Engineer: The target is a Saccharomonospora bacteriocin of the lactococcin 972 family: MRVKKLMASAVVAGALTTGVGALSVPAFAESAQAQGDVSTMACGVRAWEPTVSGGTLTGRTGRGGCTTRTTYLWSQVKRDINNWPDRVHGENYRTYVVNAYVDARGGCGPAARHYTEGWATSGGADESGHPWRC

The starting binder is a nanobody: QVQLVETGGGSVQAGDSLTLSCAASERISNAIFIGWYRQVPGKEREPVAALFIRDGTTNYADSVEGRFTISRDNAKNTMYLRMSSLKPEDTAVYYCAAVERRKNKGFTIYWGQGTQVTVSS

The predicted pose of the binder on its target:
């Protein structure tokens, strides 16, 4: 049973956008879904399951539905290793943003379960599912 | 256990300066940033200033940039917020904070108890 941890509301155009970390002006990467609908998302942090393209593992974390800035927005993509500390494949962060995405990237290693961990100073934390990748 | 204690709050007139201090009971070895936040009754606590430990980068809220300066003294485990050209809208409870990356997983936020700053016209 798969659960849409992202939720259909993440396709809501106003909730999550791409941010630009150097400027305090909000930046949006438009999600092209909810024309004509207005959906409200509680302020929070979401971590998406890692994706792979061209041998690169990407773990996205997003902060959405917030009206105040967070000092730190962080994402990490990791390999799940039974009975051993998980291996970090990539990490990234944004600072002083309201709503934004941050992508952690790293090279694939062995085929295994991988996941994204996300956190913001304000807005909470999230952990994605652990799909088989690489 | 790290404890943060703010001092230096008080009542002043518009245009005055104040310096807030925040002493930590011990060094935070994995600190990501230290910062100051403020809260007006009925509103959410908002970030005012941050100092990122690794590269020394600072961030300021637009409303205080150019007037406030965050700094620290590592030898004393103390951070500061120098506030100049104070305005009535700077009236708030000010909190210091430090954010640490934990070795296992996650982050820890240490908060001070808060100190009142009141700026009269």
């Amino acid at each position: 049973m798969r659960v849409k941890k992202l939720m259909a509301s993440a396709v809501v155009a106003g909730a999550l956008t791409t941010g630009v970390g150097a400027l305090s002006v909000p930046a949006f990467a438009e999600s092209a879904q909810a024309q004509g609908d207005v959906s409200t998302m509680a302020c929070g942090v979401r971590a998406w399951e890692p994706t792979v393209s061209g041998g690169t593992l990407t773990g996205r974390t997003g902060r959405g539905g917030c009206t105040t800035r967070t000092t730190y927005l962080w994402s990490q993509v990791k390999r799940d290793i039974n009975n051993w500390p998980d291996r970090v494949h990539g990490e990234n962060y944004r600072t002083y943003v309201v709503n934004a995405y941050v992508d952690a990237r790293g090279g694939c290693g062995p085929a295994a379960r991988h996941y994204t961990e996300g956190w913001a100073t304000s807005g909470g934390a999230d952990e994605s599912g652990h799909p088989w990748r690489c | 256990q790290v404890q943060l204690v703010e001092t230096g709050g008080g009542s002043v007139q518009a245009g005055d300066s104040l310096t807030l201090s925040c002493a930590a009971s011990e060094r935070i070895s994995n600190a990501i940033f230290i910062g100051w936040y403020r809260q007006v009754p009925g509103k959410e606590r908002e970030p005012v200033a941050a100092l990122f430990i690794r590269d020394g980068t600072t961030n300021y809220a637009d409303s205080v940039e150019g007037r406030f300066t965050i700094s620290r003294d590592n030898a004393k485990n103390t951070m500061y917020l120098r506030m100049s050209s104070l305005k009535p809208e700077d009236t708030a409870v000010y909190y210091c904070a430090a954010v640490e990356r934990r070795k296992n997983k996650g982050f820890t936020i240490y908060w001070g108890q808060g100190t009142q700053v009141t700026v009269s016209s």

Where do they meet?

Analyst: On the target's strands and neighbouring loops. Numbering each chain sequentially, without an antibody scheme, the binder's CDR3 covers target W74 and W119, CDR1 and CDR2 meet target Y72, and the framework reaches target R69, T71 and Y96. Every structure and binding effect here is computed, not measured.

Engineer: The first step is I32->V/V99->L. Binder I32 rests on target Y72, and V99 on target W119. Is the variant predicted to outperform the starting design?

Analyst: No, it underperforms badly, with no reliable pose. Even conservative size changes may disturb packing against these rings, though either mutation could be responsible.

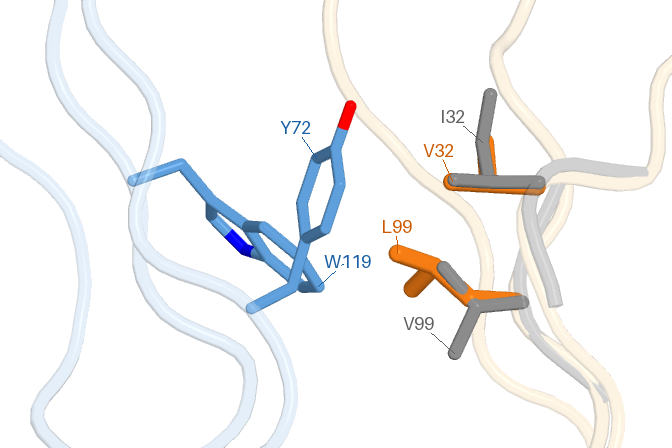
I32->V/V99->L overlaid on the earlier pose near target Y72 and W119, with old side chains gray, new ones orange and target residues blue. Here and below, any dashes link polar atoms that lie close in one sampled model; the text counts only contacts that most of the models share.

Engineer: In N59->Y/G106->V, binder N59 lies against target Y96, and G106 grazes target E117. Should this bind worse than the running best?

Analyst: Yes, much worse in the prediction. Y59 touches target T95 and Y96, hydrogen-bonding to T95, while V106 finds no steady partner. The binder shifts, gaining a contact with target T71 but losing others with E117, E127 and W119, which may outweigh the gains.

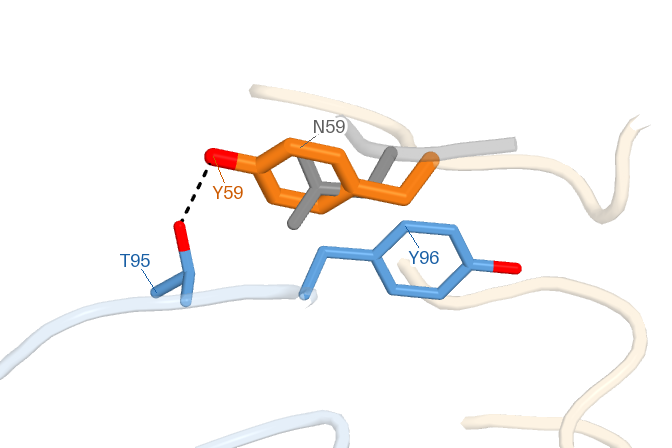
N59->Y beside target T95 and Y96.

Engineer: Binder K105 touches target E117 and salt-bridges to E127, while F107 sits against target Y72, W74 and W119. How would K105->R/F107->I change the interaction?

Analyst: It is predicted to weaken it greatly, leaving no dependable placement. Arginine keeps the charge, so isoleucine may fit those rings poorly, but neither mutation is isolated.

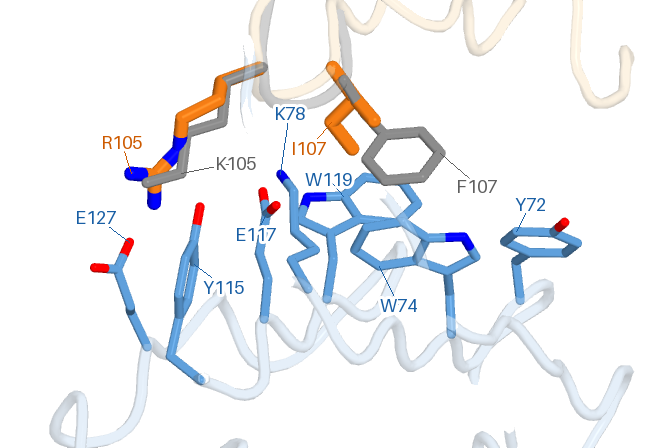
K105->R/F107->I overlaid on the earlier pose near target Y72, W74, W119 and E127.

Engineer: Would N59->P/F107->Y, changing the binder's contacts with target Y96 and those same three rings, bind less well?

Analyst: Yes, far less well by prediction, and no clear pose emerges. Proline could distort the binder's strand, or tyrosine's hydroxyl could be hard to bury.

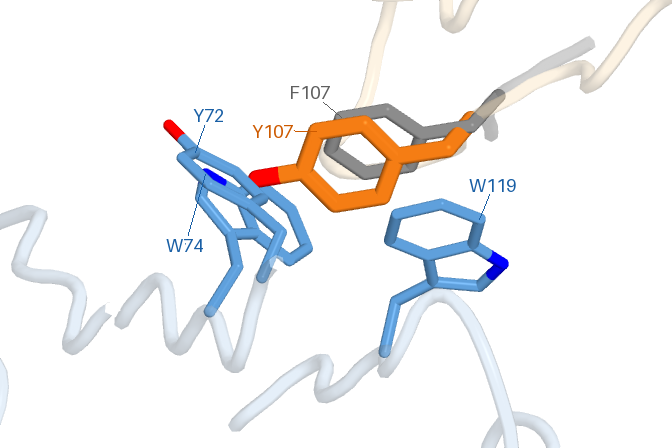
F107->Y overlaid on the earlier pose among target Y72, W74 and W119.

Engineer: K105->N/I109->R replaces the lysine paired with target E127 and an isoleucine on target W119. Does it improve binding, or is it a liability?

Analyst: It's a large predicted liability, with no trustworthy pose. One possibility is that arginine's charge suits the spot beside W119 less than a compact hydrophobic group does.

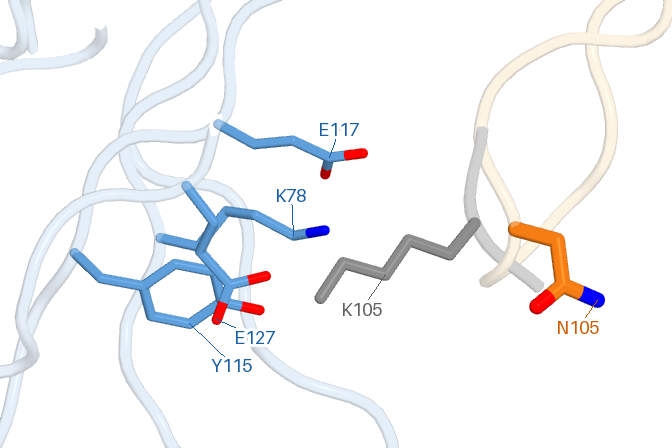
K105->N overlaid on the earlier pose near target E117 and E127.

Engineer: Binder R101 lies on target W74 and hydrogen-bonds to Q76, near the like-charged K78. Would R101->I/K105->Y, which also removes the bridge to target E127, hurt the grip?

Analyst: Yes, modelled binding weakens sharply, and the placement is uncertain. Any relief from charge repulsion apparently fails to offset the other changes.

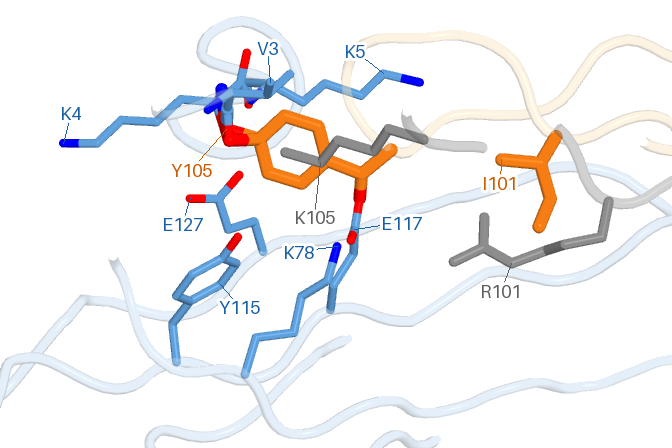
R101->I/K105->Y with target residues including K78, Y115, E117 and E127.

Engineer: K105->G/F107->P removes that same bridge and the phenyl ring against target Y72, W74 and W119. Does it outperform the running best?

Analyst: Yes, it is predicted to, and it becomes the running best. P107 nestles against target W74 and W119, with a backbone hydrogen bond to W119. The backbone of binder G106 bonds to target E117, and binder Y37 gains contact with target T121. Proline often sits well on tryptophan, and glycine may let the loop adjust, but the credit belongs to the pair.

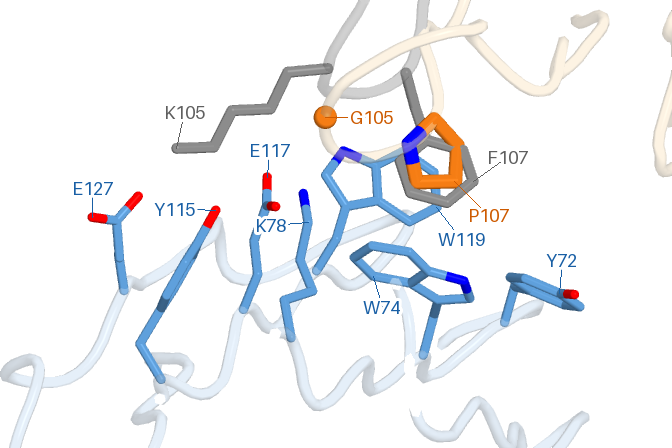
K105->G/F107->P near target Y72, W74, E117, W119 and E127.

Engineer: From there, N59->Y/P107->S changes the asparagine on target Y96 and the proline on both tryptophans. Should it bind worse?

Analyst: Yes, it is expected to bind far worse, with no convincing pose. Serine offers the tryptophans little nonpolar surface, although N59->Y, now in two losing variants, may also contribute.

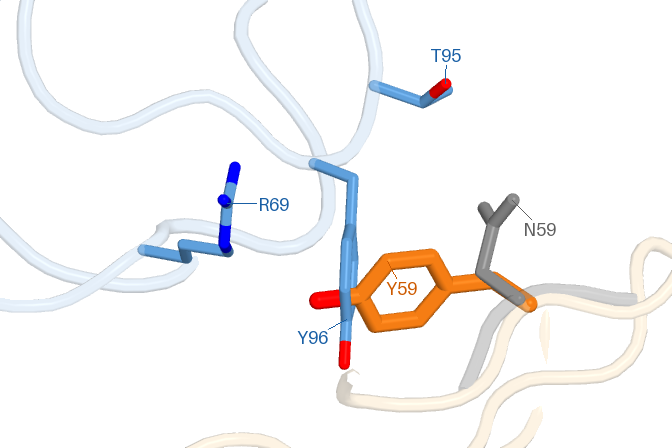
N59->Y overlaid on the earlier pose near target R69, T95 and Y96.

Engineer: Binder K103 has no lasting contact, and G106 has its backbone bond to target E117. How would K103->Y/G106->R change the interaction?

Analyst: It is predicted to strengthen it, and both mutations carry forward. R106 lies against target W74, W119 and A125, while Y103 only brushes target Q76 and V88. Binder N104 now touches target V88 and hydrogen-bonds to K78 and the D86 backbone. Arginine's flat, charged end suits aromatic faces, though the gain could also come from N104 settling in.

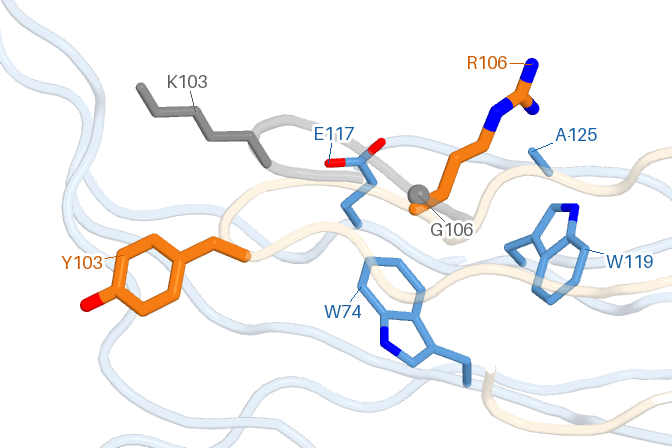
K103->Y/G106->R with target W74, E117, W119 and A125.

Engineer: Binder I32 and F52 both touch target Y72, and F52 also meets target T95. Would I32->W/F52->G bind less well than the new running best?

Analyst: Yes, much less well as modelled, without a reliable pose. Glycine removes a ring from beside Y72, and tryptophan may crowd it.

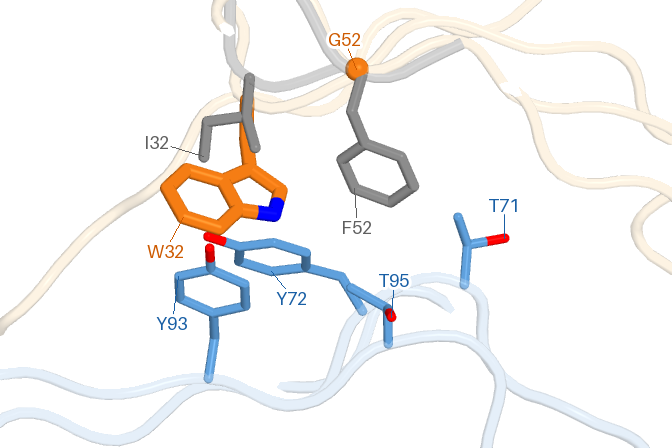
I32->W/F52->G overlaid on the earlier pose near target Y72 and T95.

Engineer: Binder F33 covers target T71 and Y72, and R101 now salt-bridges to target E91. Is F33->L/R101->I an improvement or a liability?

Analyst: A severe liability in the prediction, with the placement unresolved. Losing the salt bridge, the aromatic packing or both could explain it.

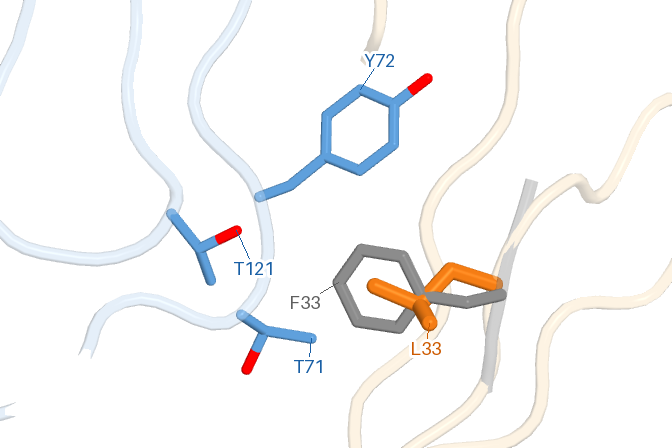
F33->L overlaid on the earlier pose near target T71, Y72 and T121.

Engineer: Binder R54 has no regular partner, while N104 engages target K78, D86 and V88. Would R54->I/N104->W hurt the grip?

Analyst: Yes, predicted binding falls steeply. I54 still lacks a steady contact, and W104 rests on target P85 without asparagine's hydrogen bonds. A backbone bond from binder G105 to target Q76 also disappears. This patch seems to prefer a small polar residue.

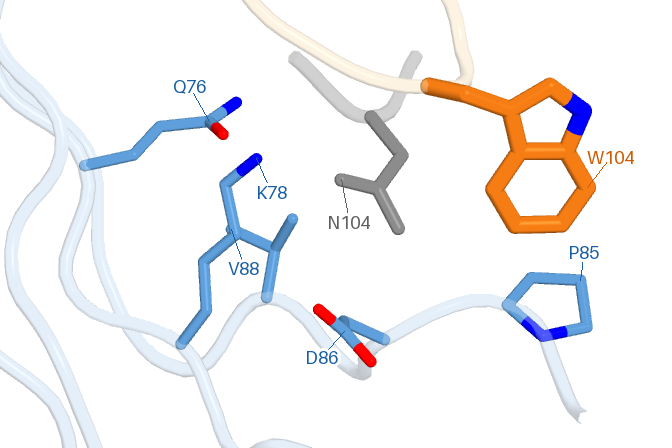
N104->W near target Q76, K78, P85, D86 and V88.

Engineer: G105->K/P107->L replaces the glycine bonded to target Q76 and the proline on target W74 and W119. Is it expected to outperform the running best?

Analyst: No, it underperforms by a wide margin and yields no dependable pose. Glycine and proline have unusual backbone preferences, so replacing them may reshape the loop.

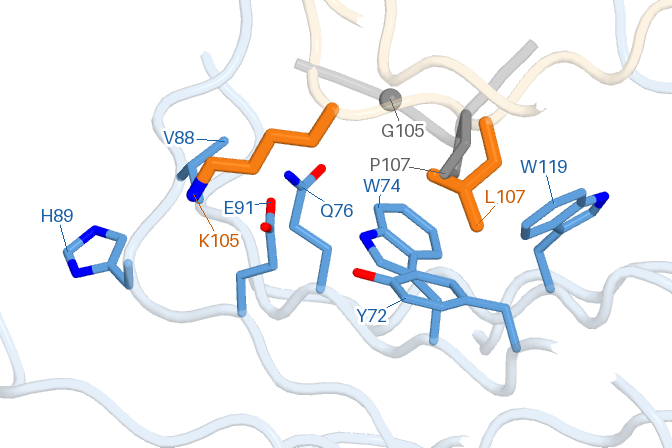
G105->K/P107->L overlaid on the earlier pose near target W74, Q76 and W119.

Engineer: F33->H/R106->F alters the ring on target T71 and Y72 and the arginine on target W74, W119 and A125. Should it bind worse?

Analyst: Yes, far worse as computed, and its contacts are uncertain. Histidine is more polar than phenylalanine, and F106 would lack arginine's cation-pi attraction, so either could matter.

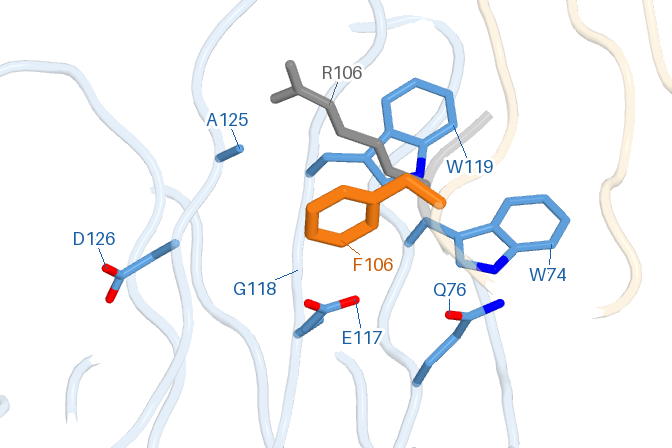
R106->F with target W74, W119 and A125.

Engineer: Binder F52 touches target Y72 and T95, and Y103 skims target Q76 and V88. How would F52->H/Y103->H change the interaction?

Analyst: It is predicted to weaken it greatly. H52 keeps target T95 but loses Y72, H103 makes a backbone hydrogen bond with target Q76, and binder P107 reaches Y72. The lost aromatic packing may matter more than those additions.

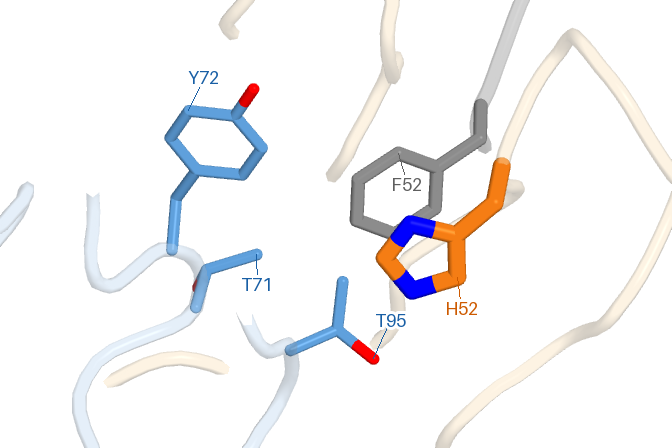
F52->H beside target T71, Y72 and T95.

Engineer: Which design comes out best overall?

Analyst: The one carrying K103->Y/K105->G/G106->R/F107->P, which has a confidently modelled interface and is predicted to bind far better than the start: QVQLVETGGGSVQAGDSLTLSCAASERISNAIFIGWYRQVPGKEREPVAALFIRDGTTNYADSVEGRFTISRDNAKNTMYLRMSSLKPEDTAVYYCAAVERRYNGRPTIYWGQGTQVTVSS

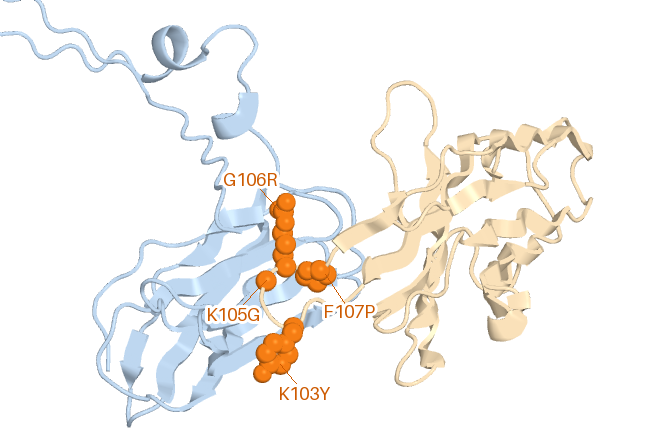
The final complex, with the target pale blue, the binder pale orange and side chains changed from the start as orange spheres.

Engineer: So what does this target want from a binder?

Analyst: The predictions favor a CDR3 that covers target W74 and W119 with arginine at 106 and proline at 107, supported by hydrophobic V99 and I109. They favor glycine at 105, a small hydrogen-bonding residue at 104 for target K78 and D86, and arginine at 101 opposite target E91.

Elsewhere, they favor keeping binder I32, F33 and F52 around target Y72, and N59 against target Y96. Binder Y37 hydrogen-bonds to target T71, and binder P47 and D62 meet target R69, though no step tests them.

They disfavor shrinking the binder's rings around Y72 or making them polar, adding bulk at 104, and replacing the glycine-arginine-proline stretch. Because every mutation comes paired with another, these single-position preferences remain inferences.